Biochemist: The target is a winged helix-turn-helix domain-containing protein from an unclassified Viridibacillus: MKKKIVYMNAGYIYLRILLPLKEFELLFLFATNCEQVFTRDHLLEKIWGLDYEGTERTVDMHIRKIRKSLESLAIPIEIQTLRNIGYRLGERHE

The starting design is a 73-residue minibinder: SREKIAFDFLLISISQAKQMLENKDYPKGHIQTAVRSLEYLEKNFPNSEEMKGPIVELKKLIEELIKKYKEAQ

Where do they meet?

Structural biologist: Mainly, the binder's first two helices cover a target helix bearing F24, L27, F28, A31 and T32, along with the loop I17 to L19 and the region around I75. All the structures and binding outcomes we discuss are computed, and none is measured.

Biochemist: The binder's S1 makes a backbone hydrogen bond with target E91. What does S1R do?

Structural biologist: Predicted affinity falls, and the binder has no reliable placement. The contacts don't explain why, since arginine has the same backbone. We keep serine.

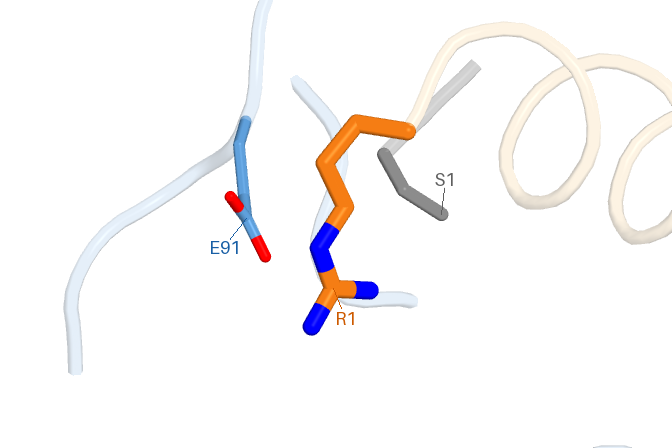
S1R near target E91, with the old side chain gray, the new one orange and target residues blue. Only one of the repeated predictions is pictured each time, with dashes for its possible hydrogen bonds; only those that persist from model to model count as bonds in the text.

Biochemist: T33, on binder helix 2, lies against target F24 and F28. What about T33I?

Structural biologist: Computed binding goes up sharply, and this mutant becomes the working design. Isoleucine keeps both rings and adds target E25, while binder S15 gains a hydrogen bond to the backbone of target Y12. Replacing a hydroxyl with hydrocarbon probably suits these aromatic neighbors.

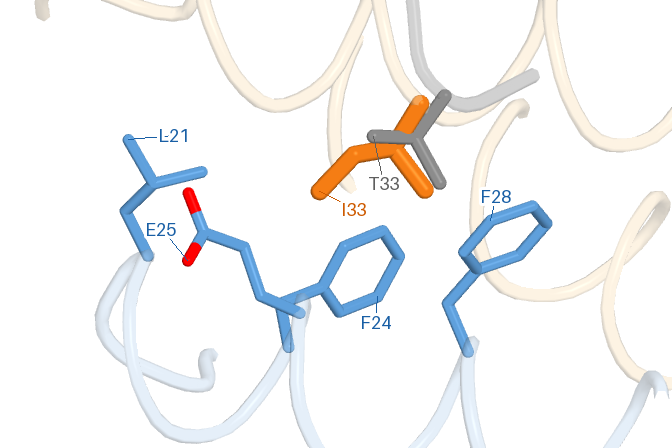
T33I with target L21, F24, E25 and F28.

Biochemist: Binder H30 touches target L21 and F24 and hydrogen-bonds to the L19 backbone. And H30F?

Structural biologist: It is predicted to be very harmful, leaving the pose uncertain. Phenylalanine cannot make that hydrogen bond, which may matter in this version of the binder. H30 stays.

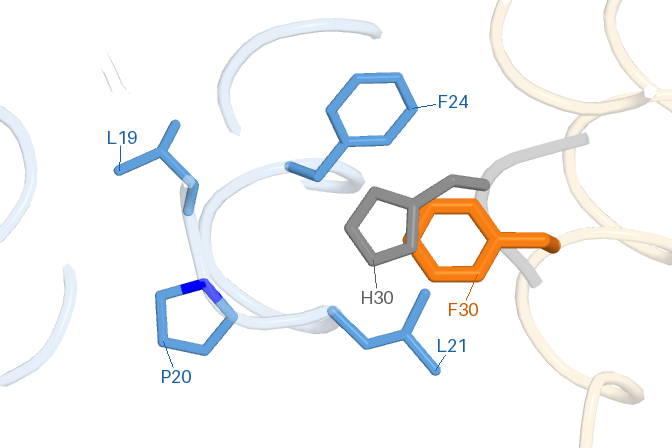
H30F with target L19, P20, L21 and F24.

Biochemist: F9, on binder helix 1, nestles among target F24, L27, F28 and A31. How does F9W fare?

Structural biologist: It underperforms badly in silico, with no dependable pose. The larger indole may not fit a space that phenylalanine fills well.

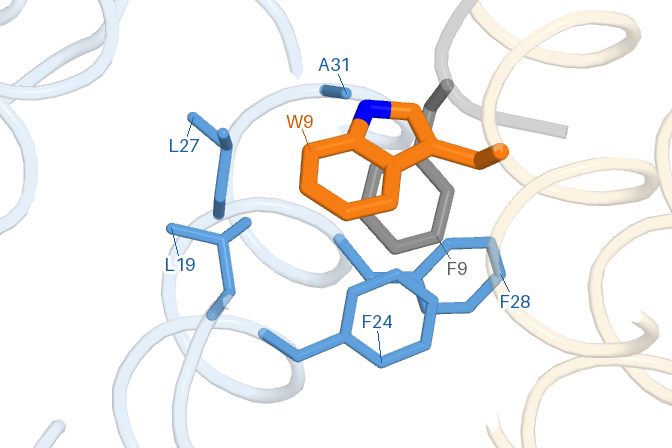
F9W with target L19, F24, L27, F28 and A31.

Biochemist: Binder K18 grazes target I13, while Y40 touches target T32 and hydrogen-bonds to its backbone. What of K18H with Y40R?

Structural biologist: Predicted affinity falls steeply, and no clear arrangement emerges. Losing the tyrosine could be the cause, but the mutations can't be separated.

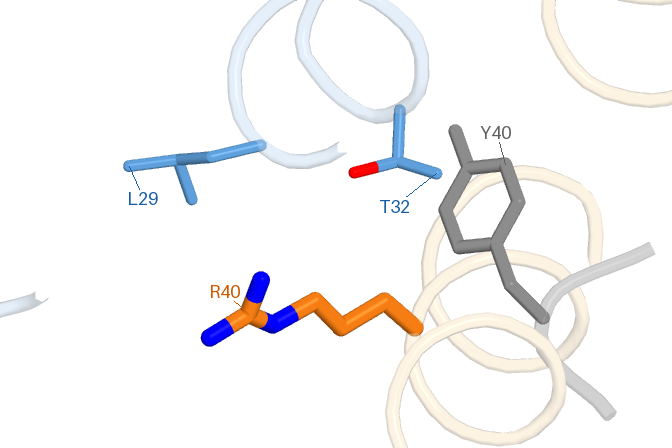
Y40R with target L29 and T32.

Biochemist: G53, on binder helix 3, has no consistent target contact. Does G53A matter?

Structural biologist: It is predicted to be neutral. Alanine makes no lasting contact either, which probably explains the tolerance despite small adjustments elsewhere. The working design keeps glycine.

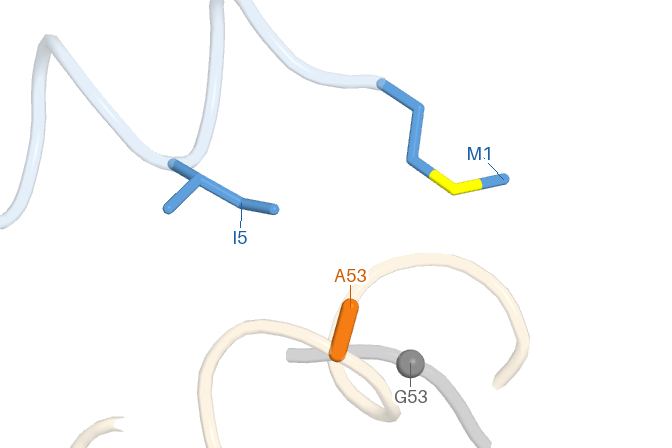
G53A with target M1 and I5.

Biochemist: Binder F7 rests against the target's K4. Suppose F7L comes with Y40N, at the tyrosine beside target T32?

Structural biologist: Computed binding goes down a long way. Leucine loses the lysine contact, asparagine touches T32 without the hydrogen bond, and binder P54 leaves target M1 and I5. Either smaller side chain may lack the reach.

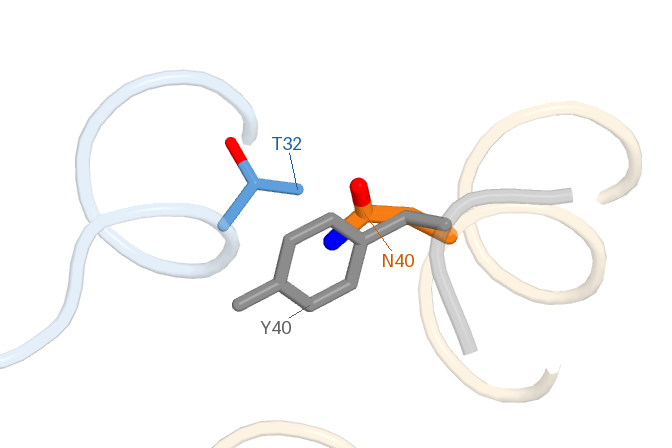
Y40N with target T32.

Biochemist: Back to binder F9, amid target F24, L27, F28 and A31. What does F9I give?

Structural biologist: It is predicted to be strongly deleterious, and the placement is unresolved. With both a larger ring and a smaller branched chain disfavored, this spot seems to select for shape as well as hydrophobicity.

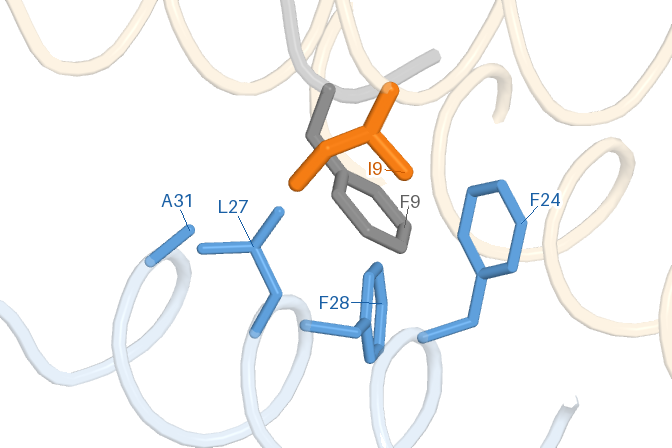
F9I with target F24, L27, F28 and A31.

Biochemist: Binder Q16 touches target L18 and F24 and hydrogen-bonds to the L19 backbone. How about Q16L, plus F7Y beside the target's K4?

Structural biologist: The pair underperforms heavily in silico and yields no trustworthy pose. Leucine has no amide to satisfy that backbone, a plausible cost, though F7Y may contribute.

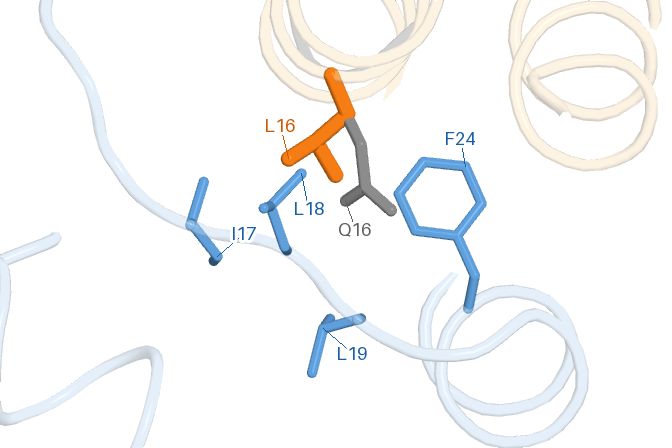
Q16L with target I17, L18, L19 and F24, the mutant overlaid on the earlier design's pose.

Biochemist: Binder M20 only brushes target L18. What happens with M20Q and Y40I, again beside target T32?

Structural biologist: Predicted affinity falls a great deal, and the docking is uncertain. Isoleucine cannot reproduce the tyrosine's hydrogen bond, and glutamine is a more polar neighbor for L18, so either could be responsible.

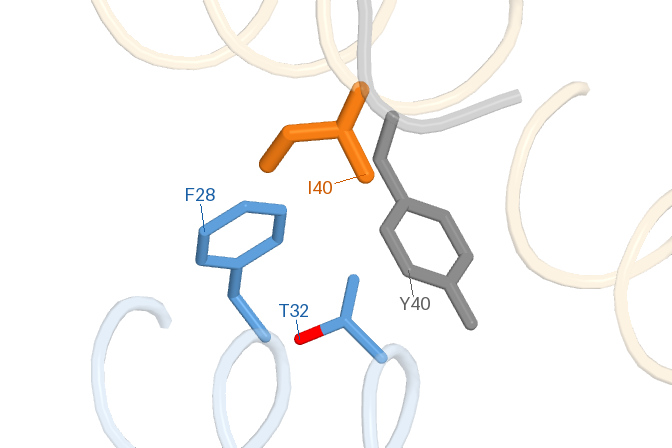
Y40I with target F28 and T32, the mutant overlaid on the earlier design's pose.

Biochemist: In the working design, binder D8 has only glancing contact with target M8 and Y12. What about D8Y?

Structural biologist: That is predicted to be beneficial, and we carry it forward. Tyrosine lies against target I75, P76 and I77, a nonpolar patch that likely suits a broad ring better than a short, charged side chain.

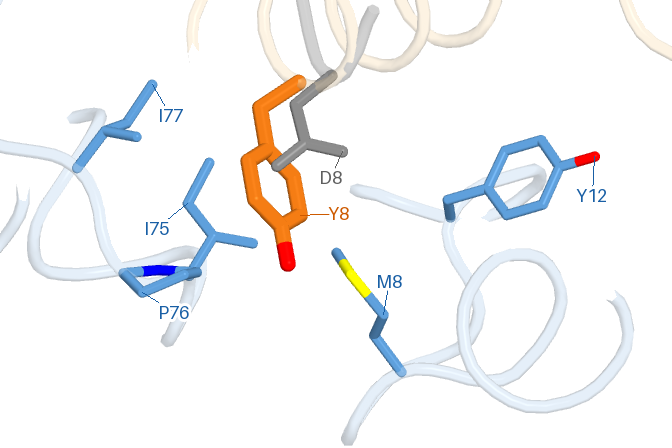
D8Y with target M8, Y12, I75, P76 and I77.

Biochemist: Binder I33 touches target F24, E25 and F28, and Y40 still bonds to target T32. And I33T with Y40F?

Structural biologist: Computed binding goes down. Threonine gives up E25, and phenylalanine keeps the T32 contact without the hydrogen bond. Undoing T33I could account for the drop, so we can't tell what the tyrosine hydroxyl is worth.

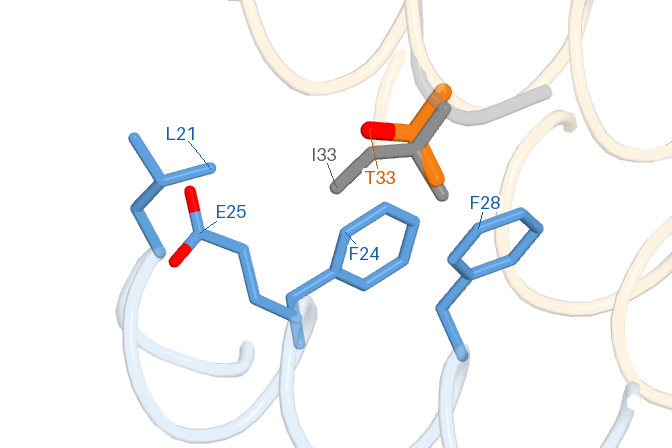
I33T with target L21, F24, E25 and F28.

Biochemist: Binder S37 sits against target F28. How does S37L do?

Structural biologist: It is predicted to be highly deleterious. Leucine still touches F28, but binder Y40 loses its hydrogen bond to target T32. The extra bulk may push this stretch of helix 2 out of position.

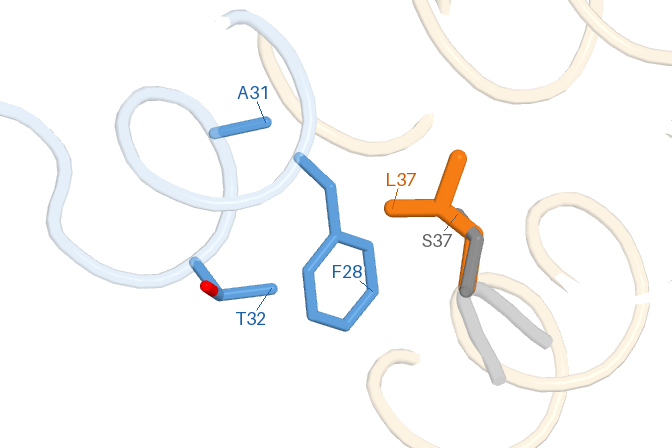
S37L with target F28, A31 and T32.

Biochemist: What about I33F, where the binder's isoleucine meets target F24, E25 and F28?

Structural biologist: Predicted affinity holds about level. The ring also reaches target L21, but binder S37 loses F28, so gain and loss may cancel. Isoleucine stays.

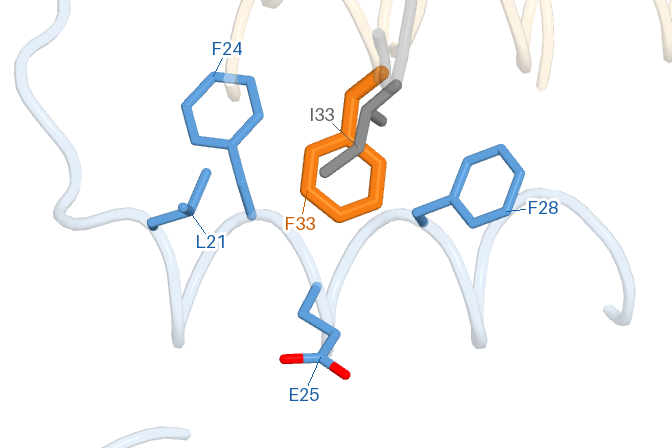
I33F with target L21, F24, E25 and F28.

Biochemist: E50, in a binder loop, has no regular partner on the target. What does E50Q change?

Structural biologist: It is predicted to be harmless, with no real gain. Glutamine also lacks a steady contact, so this charge seems unimportant to the interface. We retain E50.

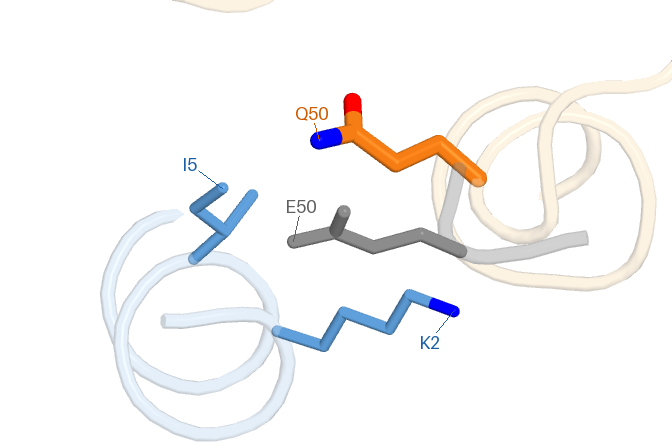
E50Q with target K2 and I5, the old binder overlaid on the new pose.

Biochemist: Binder H30 still touches target L21 and F24 and bonds to the L19 backbone, while P54 now has no stable contact. What about H30F with P54L?

Structural biologist: This mutant outperforms the working design in silico and replaces it. The pose shifts: F30 touches target F24 without the hydrogen bond, and L54 meets target Y12. Binder L11 gains target L15, while binder I12 leaves L73 and I75.

Biochemist: How does that square with H30F alone?

Structural biologist: The new leucine contact may support a pose in which the histidine's bond is dispensable. But D8Y has also arrived since then, and P54L never appears alone, so no single mutation gets the credit.

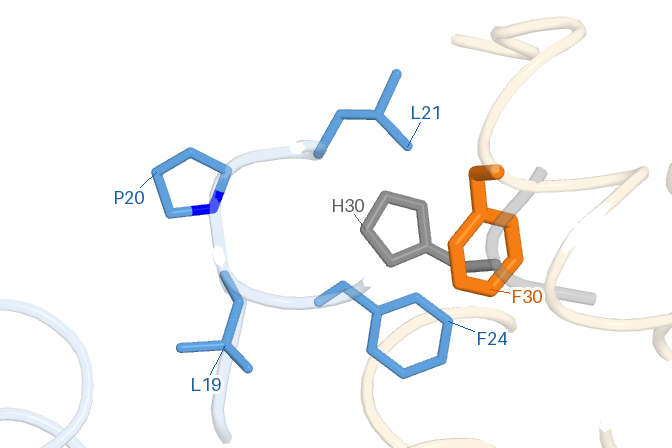
H30F with target L19, P20, L21 and F24.

Biochemist: Binder M20 now rests on target L18, and R36 on target F28. What do M20T and R36L do together?

Structural biologist: Computed binding goes down markedly, so neither is kept. Threonine scarcely reaches L18, while leucine still touches F28. Reduced cover of L18 may matter, but so may the loss of arginine's length or charge.

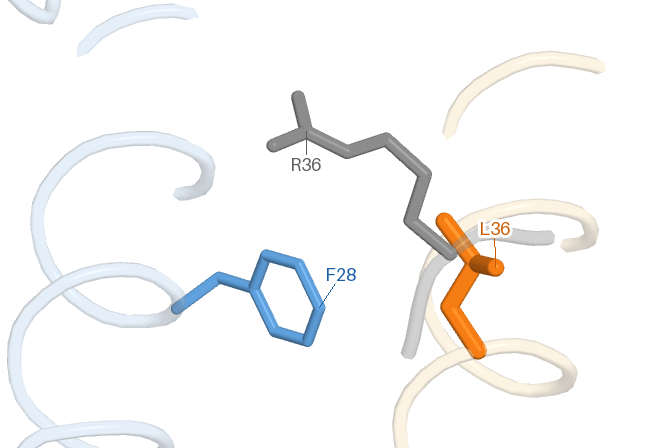
R36L with target F28.

Biochemist: Which design comes out best overall?

Structural biologist: The one carrying D8Y, H30F, T33I and P54L, with a confidently modelled interface and predicted binding far above the start: SREKIAFYFLLISISQAKQMLENKDYPKGFIQIAVRSLEYLEKNFPNSEEMKGLIVELKKLIEELIKKYKEAQ

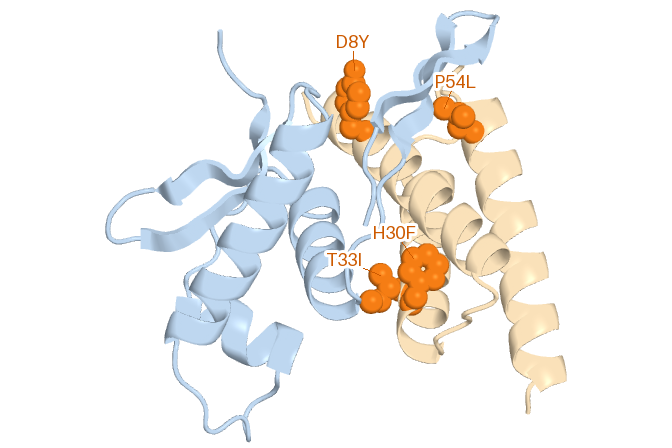
The final complex, with the target pale blue, the binder pale orange and side chains that differ from the start as orange spheres.

Biochemist: So what does this target want from a binder?

Structural biologist: The predictions favor closely fitted hydrophobic cover for target F24 and F28: phenylalanine at binder position 9, isoleucine or phenylalanine at 33, and a small serine at 37. They also favor tyrosine at 8 against target I75 to I77, and F30 paired with L54 in the shifted pose.

Binder S15, Q16 and Q19 supply hydrogen bonds to the target backbone from L15 to L19. Keeping Q16, M20, R36 and Y40 looks prudent, though the evidence comes only from double mutants. The predictions argue against tryptophan or isoleucine at 9, leucine at 37, arginine at 1, and removing the histidine at 30 without supporting changes elsewhere.